# Side-chain swaps in a minibinder against UPF0235 protein HXX25_12415

The target is UPF0235 protein HXX25_12415 from Alphaproteobacteria.

Target sequence: MPALKPAGFSISVRLTPNARRDSLDGWETDADGQDVLRAHVRAVPEKGKANAALVKLLAKRMGIGKTRLTLTRGQTSRIKTIAIACEAGEAGALAAKLTEADT

Starting minibinder sequence: SVRAIKRFLARVIKKAAPAGKKEAIRIILRGLRTLRRTLKAVQGHPRQKKAALNSIRVLKIMLQAKQNQQ

In silico complex, binder last:
């Protein structure tokens, strides 16, 4: 019996710690064509504090619990991969909330 | 233009329609990659271009979620 894949989607985030405020600052596309969401958090980078702040910020923006978000790559990197657990029917609404710019 | 984008998407959907769900999603994702490349090459219209790129991103995420649902 094959393992079931977690439902949902993943995003890439460029995280800047030690920022003046917590913010989501729009999307960029890297050289490989990957969409990357820019994020700033006040938290320091040490001991996973910036990672935790990022998860909290994304969860708040999408209006969902933090337990539905998992940092799957980039524990020590500026580029993070965040998996967001959801049913396929709600993915569009969640993605739209992330696309609305803080600018 | 919006009409050109709509015609392109209609062609991609038509190509995907006879395929199974998994193959249809692949065809549509390939079409979206081409559309994004084309939009990035267009000069001018920054607000319309940004809105179109954002819509492509949302569609890509929706399709990814359908793939993962199995």
């Amino acid at each position: 019996m094959p393992a079931l894949k977690p439902a949902g989607f993943s995003i890439s985030v460029r995280l800047t710690p030690n920022a003046r405020r917590d913010s989501l600052d729009g999307w960029e596309t890297d050289a490989d064509g990957q969409d990357v969401l820019r994020a700033h958090v006040r938290a320091v980078p040490e001991k996973g504090k910036a990672n935790a702040a990022l998860v909290k910020l994304l969860a708040k923006r999408m209006g969902i619990g933090k337990t539905r978000l998992t940092l799957t790559r980039g524990q020590t990197s500026r580029i993070k991969t965040i998996a967001i657990a959801c049913e396929a029917g709600e993915a569009g609404a969640l993605a739209a909330k992330l696309t609305e710019a803080d600018t | 233009s919006v009409r050109a984008i709509k015609r392109f998407l209609a062609r991609v959907i038509k190509k995907a329609a006879p395929a199974g769900k998994k193959e249809a999603i692949r065809i549509i994702l390939r079409g979206l990659r081409t559309l994004r490349r084309t939009l990035k090459a267009v000069q001018g219209h920054p607000r319309q271009k940004k809105a179109a790129l954002n819509s492509i991103r949302v569609l890509k995420i929706m399709l990814q979620a359908k793939q993962n649902q199995q």

However plausible they look, the structures and binding effects described here are all computed, not measured.

## Isoleucine 61 to lysine

With isoleucine 61 swapped to lysine, the binder is predicted to associate with the target far less readily than the parent, meaning the best design so far. Ile61, on the binder's third helix, rests against the target's Phe9 and Ala95, whereas the lysine design cannot be placed reliably. Burying a charge in that nonpolar patch is probably too costly. The starting sequence remains the parent.

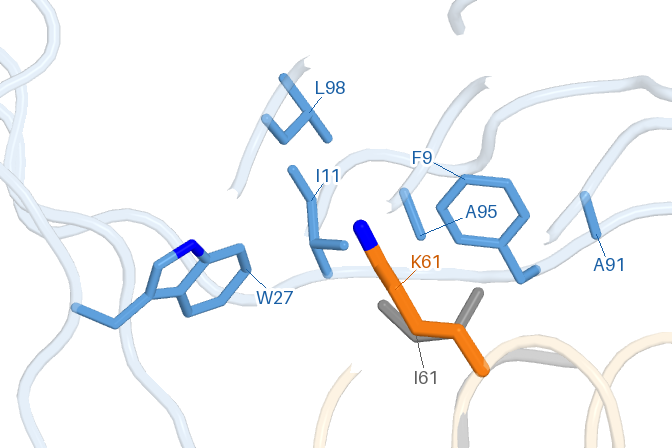
Isoleucine 61 to lysine, laid onto the parent's pose, with the old side chain gray, the new one orange and target residues including Phe9, Trp27 and Ala95 blue. Only one of the repeated predictions is pictured each time, with dashes for its possible hydrogen bonds; a bond that most other predictions lack is treated as absent in the text.

## Leucine 32 to phenylalanine and asparagine 54 to valine

Against the parent, swapping leucine 32 to phenylalanine and asparagine 54 to valine is predicted to give a far better binder. Neither side chain at 32, on the second helix, holds a target contact, and Val54 on the third meets the target's Thr99 as asparagine does.

The differences lie elsewhere. The binder's Ile13, Ala17 and Lys66 now reach the target's Gly92, Gly89 and Ala88 respectively, while its Arg36 loses a salt bridge to target Asp35. The helices may settle differently, bringing the first into play, though this design alone cannot say which swap is responsible. Both are carried forward.

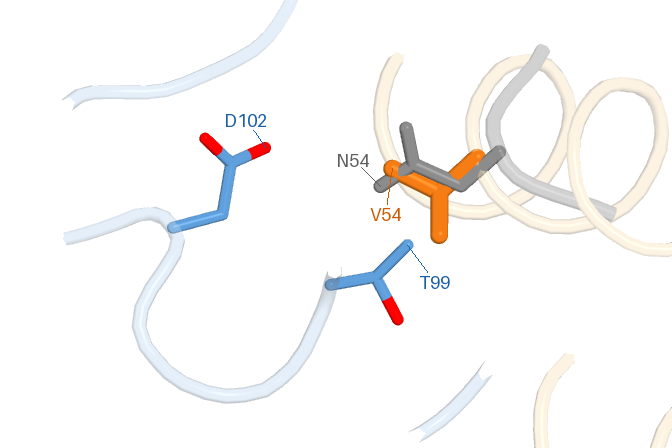
Asparagine 54 to valine, with target Thr99 and Asp102.

## Methionine 62 to glutamine and asparagine 68 to tyrosine

When introduced together, methionine 62 to glutamine and asparagine 68 to tyrosine severely impair predicted binding. On the parent's third helix, Met62 covers target Gly92 and Asn68 hydrogen-bonds to the backbone of target Gly8. The new design has no trustworthy pose. A polar amide at a packing site or a ring replacing a hydrogen-bonding amide could each do harm, and neither is kept.

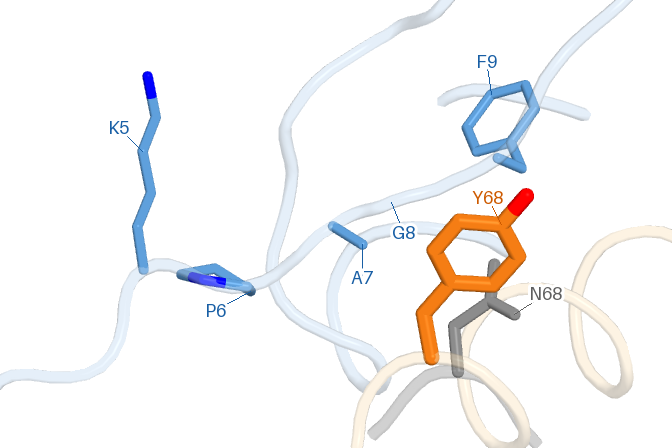
Asparagine 68 to tyrosine, beside the target stretch from Lys5 to Phe9.

## Methionine 62 to isoleucine

Here the swap is methionine 62 to isoleucine, and modelled binding is diminished by it. Isoleucine still touches target Gly92, and the binder's Arg57 even gains a hydrogen bond to target Thr29, so the contacts don't explain the loss. Perhaps flexible methionine lies over the bare backbone at a glycine better than a stiff, branched side chain can. Met62 stays.

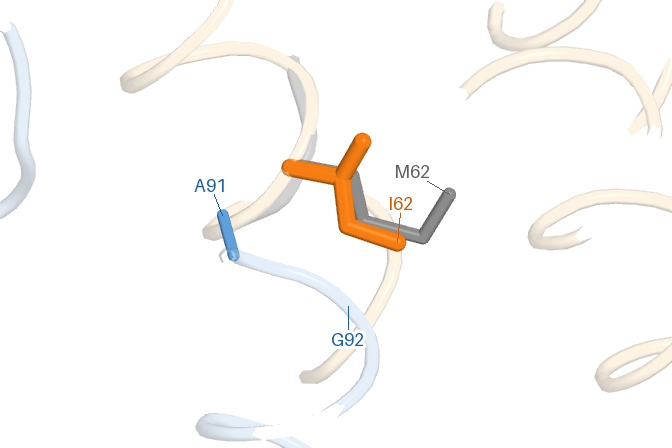
Methionine 62 to isoleucine, with target Ala91 and Gly92.

## Lysine 66 to arginine

The takeaway for lysine 66 to arginine is that predicted binding improves. Both residues, late in the third helix, are positively charged and lean on target Ala88. No new contact accounts for the gain, but arginine's flat guanidinium group may offer a broader surface to that small helical residue. Arg66 joins the parent.

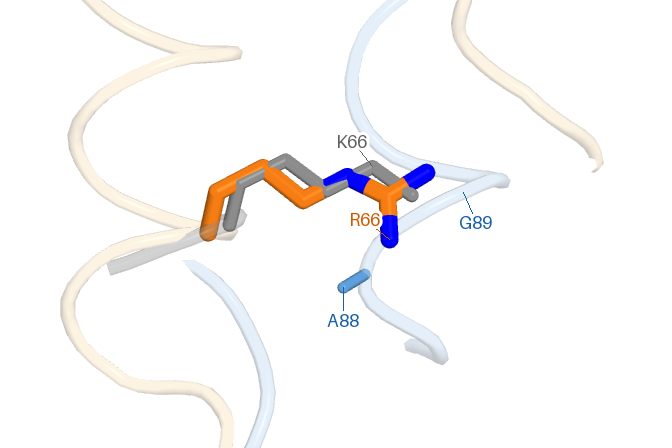
Lysine 66 to arginine, with target Ala88 and Gly89.

## Arginine 66 to proline and glutamine 69 to glycine

My reading of the prediction is that arginine 66 to proline with glutamine 69 to glycine weakens binding. In the parent both positions touch target Ala88. Pro66 keeps that contact, but Gly69, in the binder's tail, does not. Proline may also strain the helix because it lacks a backbone NH, so either swap could be at fault. Both are dropped.

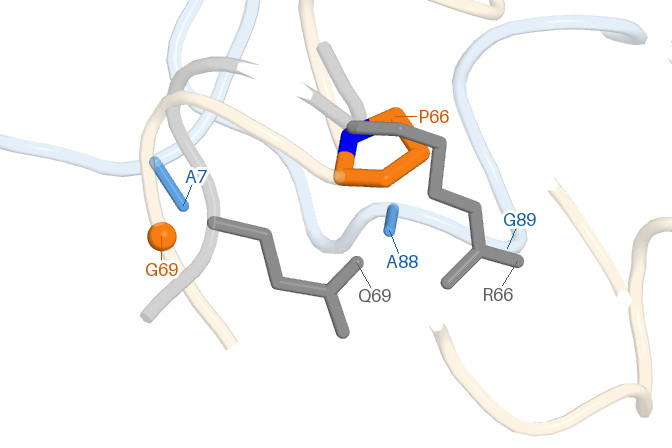
Arginine 66 to proline and glutamine 69 to glycine, with target Ala7, Ala88 and Gly89.

## Valine 54 to asparagine

Returning valine 54 to asparagine gives a design expected to associate more readily than the parent. Either residue sits against target Thr99, and a polar amide may simply be the better neighbour for threonine. This suggests that the earlier paired gain comes from Phe32, presumably acting through the binder's own packing. Asn54 is carried forward with Phe32 and Arg66.

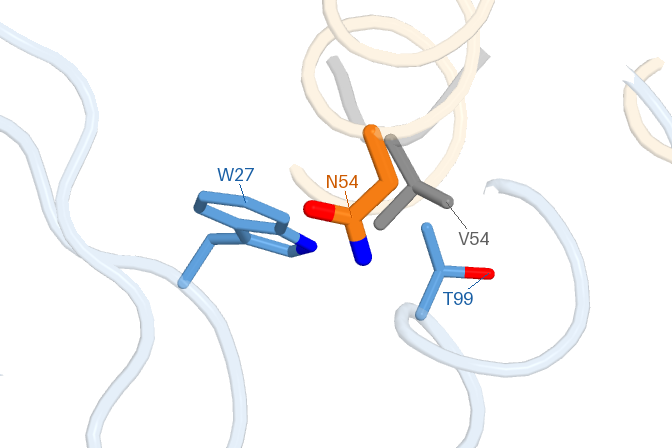
Valine 54 to asparagine, with target Trp27 and Thr99.

## Isoleucine 13 to valine and alanine 17 to proline

Compared with the parent, isoleucine 13 to valine plus alanine 17 to proline is predicted to leave a far poorer binder. These first-helix positions let go of target Gly92 and Gly89. The binder's Arg57 also parts from target Thr29, and its Arg66 from Ala88, while its Arg36 and Ala65 recover contacts seen in the starting design. Shorter reach at 13 or a distorted helix at 17 could be the cause. The parent stands.

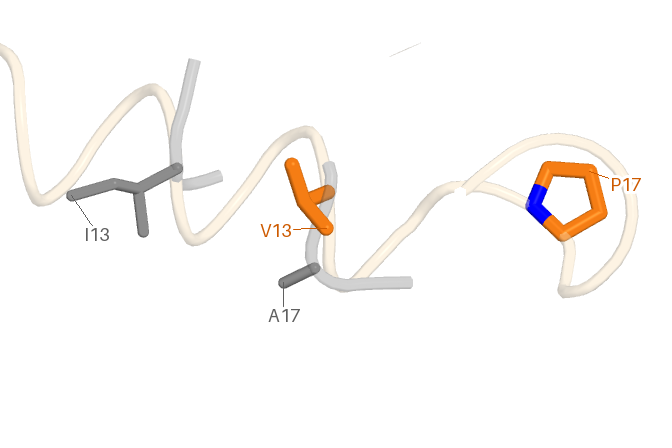
Isoleucine 13 to valine and alanine 17 to proline, with the parent laid onto the new pose and no target residue near enough to draw.

## Arginine 66 to tyrosine

Put into this binder, arginine 66 to tyrosine has essentially no effect on computed binding. Tyr66 still lies on target Ala88, which gains the binder's Ala65 as a neighbour and loses its Gln69. Since tyrosine matches arginine and arginine beats lysine, a broad, flat group seems to matter more here than charge. Arg66 is retained.

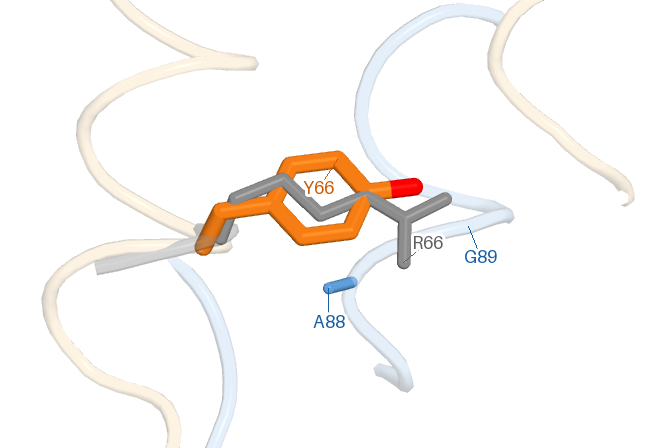
Arginine 66 to tyrosine, with target Ala88 and Gly89.

## Arginine 57 to glutamine

Here we look at arginine 57 to glutamine, and predicted binding is about the same. Arg57, on the third helix, lies against the target's Trp27 and Asp35, hydrogen-bonds to its Thr29 and forms a salt bridge with Asp35. Glutamine keeps only the packing, and the binder's Ile61 now reaches Trp27 too. Either the polar bonds add little over contact with water, or the new packing compensates. The parent keeps Arg57.

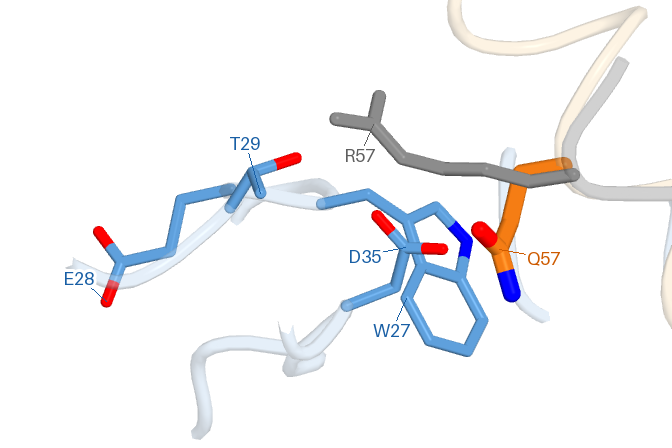
Arginine 57 to glutamine, with target Trp27, Glu28, Thr29 and Asp35.

## Asparagine 54 to threonine and asparagine 68 to tyrosine

For asparagine 54 to threonine with asparagine 68 to tyrosine, the upshot is that modelled binding deteriorates. Thr54 still meets target Thr99, while Tyr68 trades the backbone hydrogen bond at target Gly8 for contact with target Lys5. That may be a poor exchange, but threonine is also branched like the less favored valine at 54, so the blame cannot be assigned. Neither swap is kept.

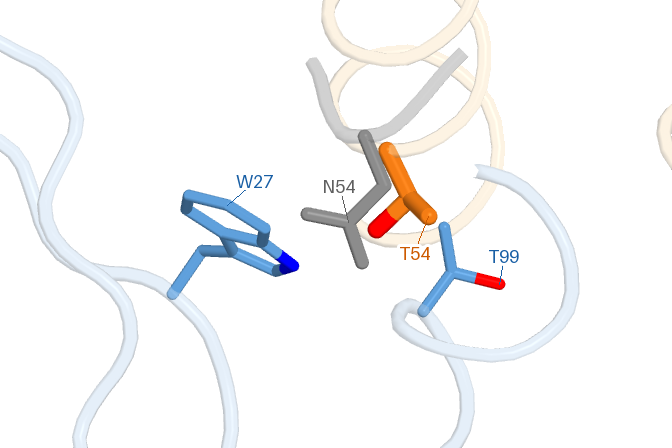
Asparagine 54 to threonine, with target Trp27 and Thr99.

## Alanine 17 to threonine and glutamine 69 to asparagine

I expect from the modelling that alanine 17 to threonine with glutamine 69 to asparagine greatly weakens binding. Asn69 keeps target Ala88 and adds Ala7, but the binder's Thr17, Ile13 and Arg66 all come away from the target helix, and its Arg36 returns to target Gly33 and Asp35. Crowding at 17 is my suspicion, although threonine is not tested alone. The parent is unchanged.

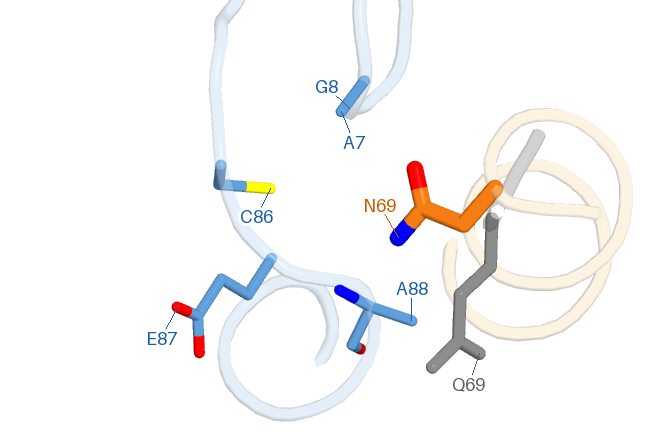
Glutamine 69 to asparagine, with target residues including Ala7, Gly8 and Ala88.

## Alanine 17 to proline

The design carrying only alanine 17 to proline is predicted to associate far less readily than the parent. The pose shifts, and binder positions 17 and 13 leave target Gly89 and Gly92. The binder's Arg57 loses its bond to target Thr29, while its Arg36 and Ala65 resume starting contacts. Proline thus suffices without any swap at 13, probably because its ring spoils the close approach of the first helix. Ala17 stays.

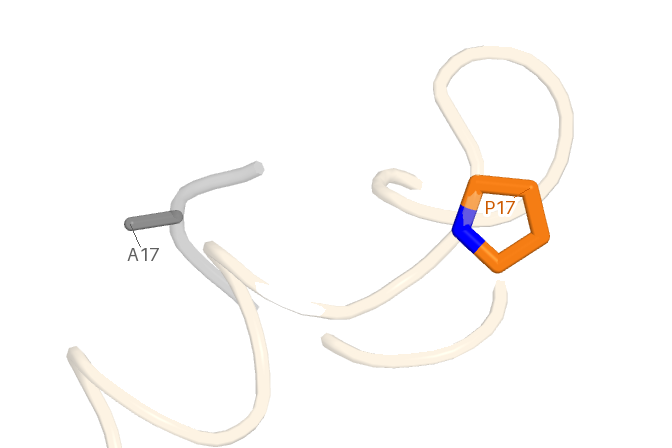
Alanine 17 to proline, with the parent laid onto the new pose and no target residue within drawing range.

## Glutamine 70 to glycine

Against the parent, glutamine 70 to glycine is predicted to leave the binder about as good as before. This last residue of the chain only grazes target Lys5, and glycine makes no lasting contact, so there seems to be little to lose. The swap is not adopted.

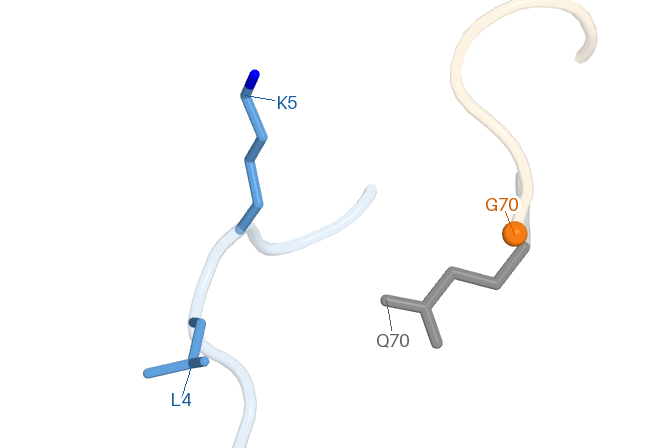
Glutamine 70 to glycine, with target Leu4 and Lys5.

## Alanine 17 to asparagine and asparagine 68 to tyrosine

Introduced as a pair, alanine 17 to asparagine and asparagine 68 to tyrosine sharply impair computed binding. The parent uses these positions to touch target Gly89 and to bond with the backbone of target Gly8. No dependable pose emerges for the new design, so I can only infer that extra bulk is unwelcome at one or both sites. Both swaps are discarded.

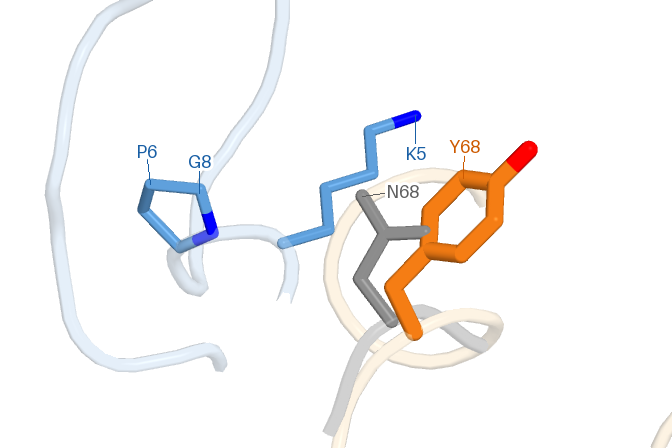
Asparagine 68 to tyrosine, with target Lys5, Pro6 and Gly8.

## Alanine 17 to tyrosine

Here alanine 17 to tyrosine is examined, and predicted binding is greatly diminished. Tyrosine still touches target Gly89, and the binder's Ala65 gains target Ala88, so lost contacts are not the explanation. Taken with the other swaps at 17, this suggests that a methyl group lets the two helices sit together in a way larger groups do not. Ala17 is retained.

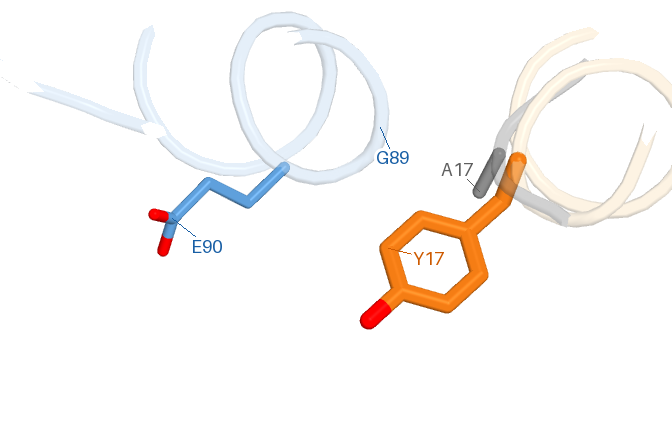
Alanine 17 to tyrosine, with target Gly89 and Glu90.

## Glutamine 67 to leucine

The bottom line for glutamine 67 to leucine is that predicted binding deteriorates badly. Neither residue at this third-helix position keeps in contact with the target, yet the binder's Ile13, Arg57 and Gln64 lose their respective contacts with target Gly92, Thr29 and Phe9. Its Arg36 and Ala65 again pick up starting contacts. The effect looks indirect, perhaps because a new hydrophobic side chain alters how the binder's helices pack. Gln67 stays.

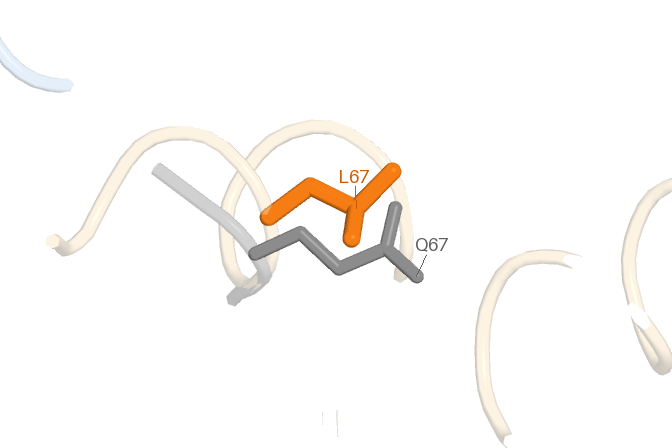
Glutamine 67 to leucine, with no target residue close enough to show.

## Arginine 57 to valine

My reading is that arginine 57 to valine leaves predicted binding roughly unchanged. Like glutamine, valine stays against target Trp27 and Asp35, gives up the salt bridge and the hydrogen bond to target Thr29, and lets the binder's Ile61 reach Trp27. Packing is what all three residues share, so it is probably what counts. The parent stands.

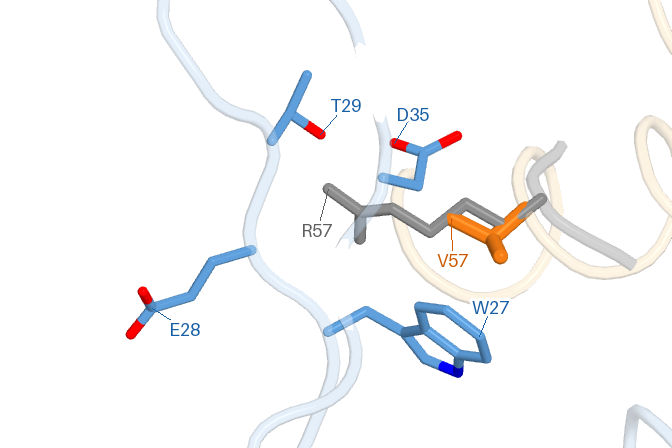
Arginine 57 to valine, with target Trp27, Glu28, Thr29 and Asp35.

## What this target wants from a binder

The best design overall is the one made by returning valine 54 to asparagine. It differs from the start only by leucine 32 to phenylalanine and lysine 66 to arginine, and is predicted to bind far better, with a confidently modelled interface.

Final sequence: SVRAIKRFLARVIKKAAPAGKKEAIRIILRGFRTLRRTLKAVQGHPRQKKAALNSIRVLKIMLQARQNQQ

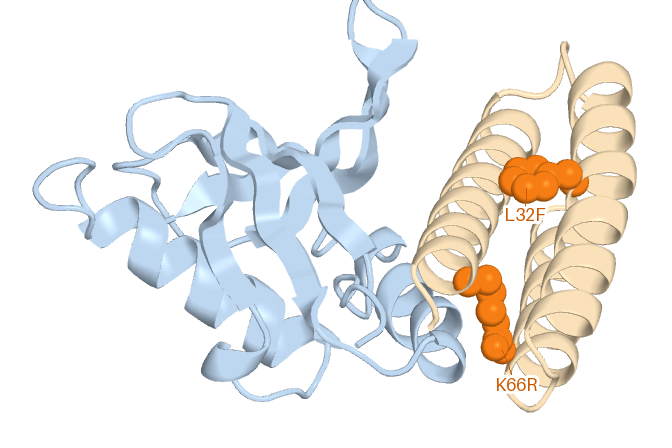
The whole final complex, with the target pale blue, the binder pale orange and its Phe32 and Arg66 side chains as orange spheres.

The predictions favor close packing against the target's small helical residues, Ala88, Gly89, Gly92 and Ala95. The binder's third helix carries most of the interface, with nonpolar Val58, Ile61 and flexible Met62 at its centre, asparagine preferred at 54, and a broad side chain such as arginine or tyrosine at 66. Its Gln64 and Asn68 bond to the target backbone and its Lys60 pairs with target Asp35, though none of these is tested alone. The first helix adds Ile13 and a small Ala17, apparently helped from a distance by Phe32. Binder position 57 accepts arginine, glutamine or valine, and position 70 can do without a side chain.

The predictions argue against lysine at binder position 61, isoleucine at 62, proline or bulk at 17, and leucine at 67. Tyrosine at 68 is suspect, though it only appears alongside other swaps. They also favor keeping the first helix on the target over restoring the salt bridge from binder Arg36 to target Asp35, since every design that makes that trade is predicted to bind far worse.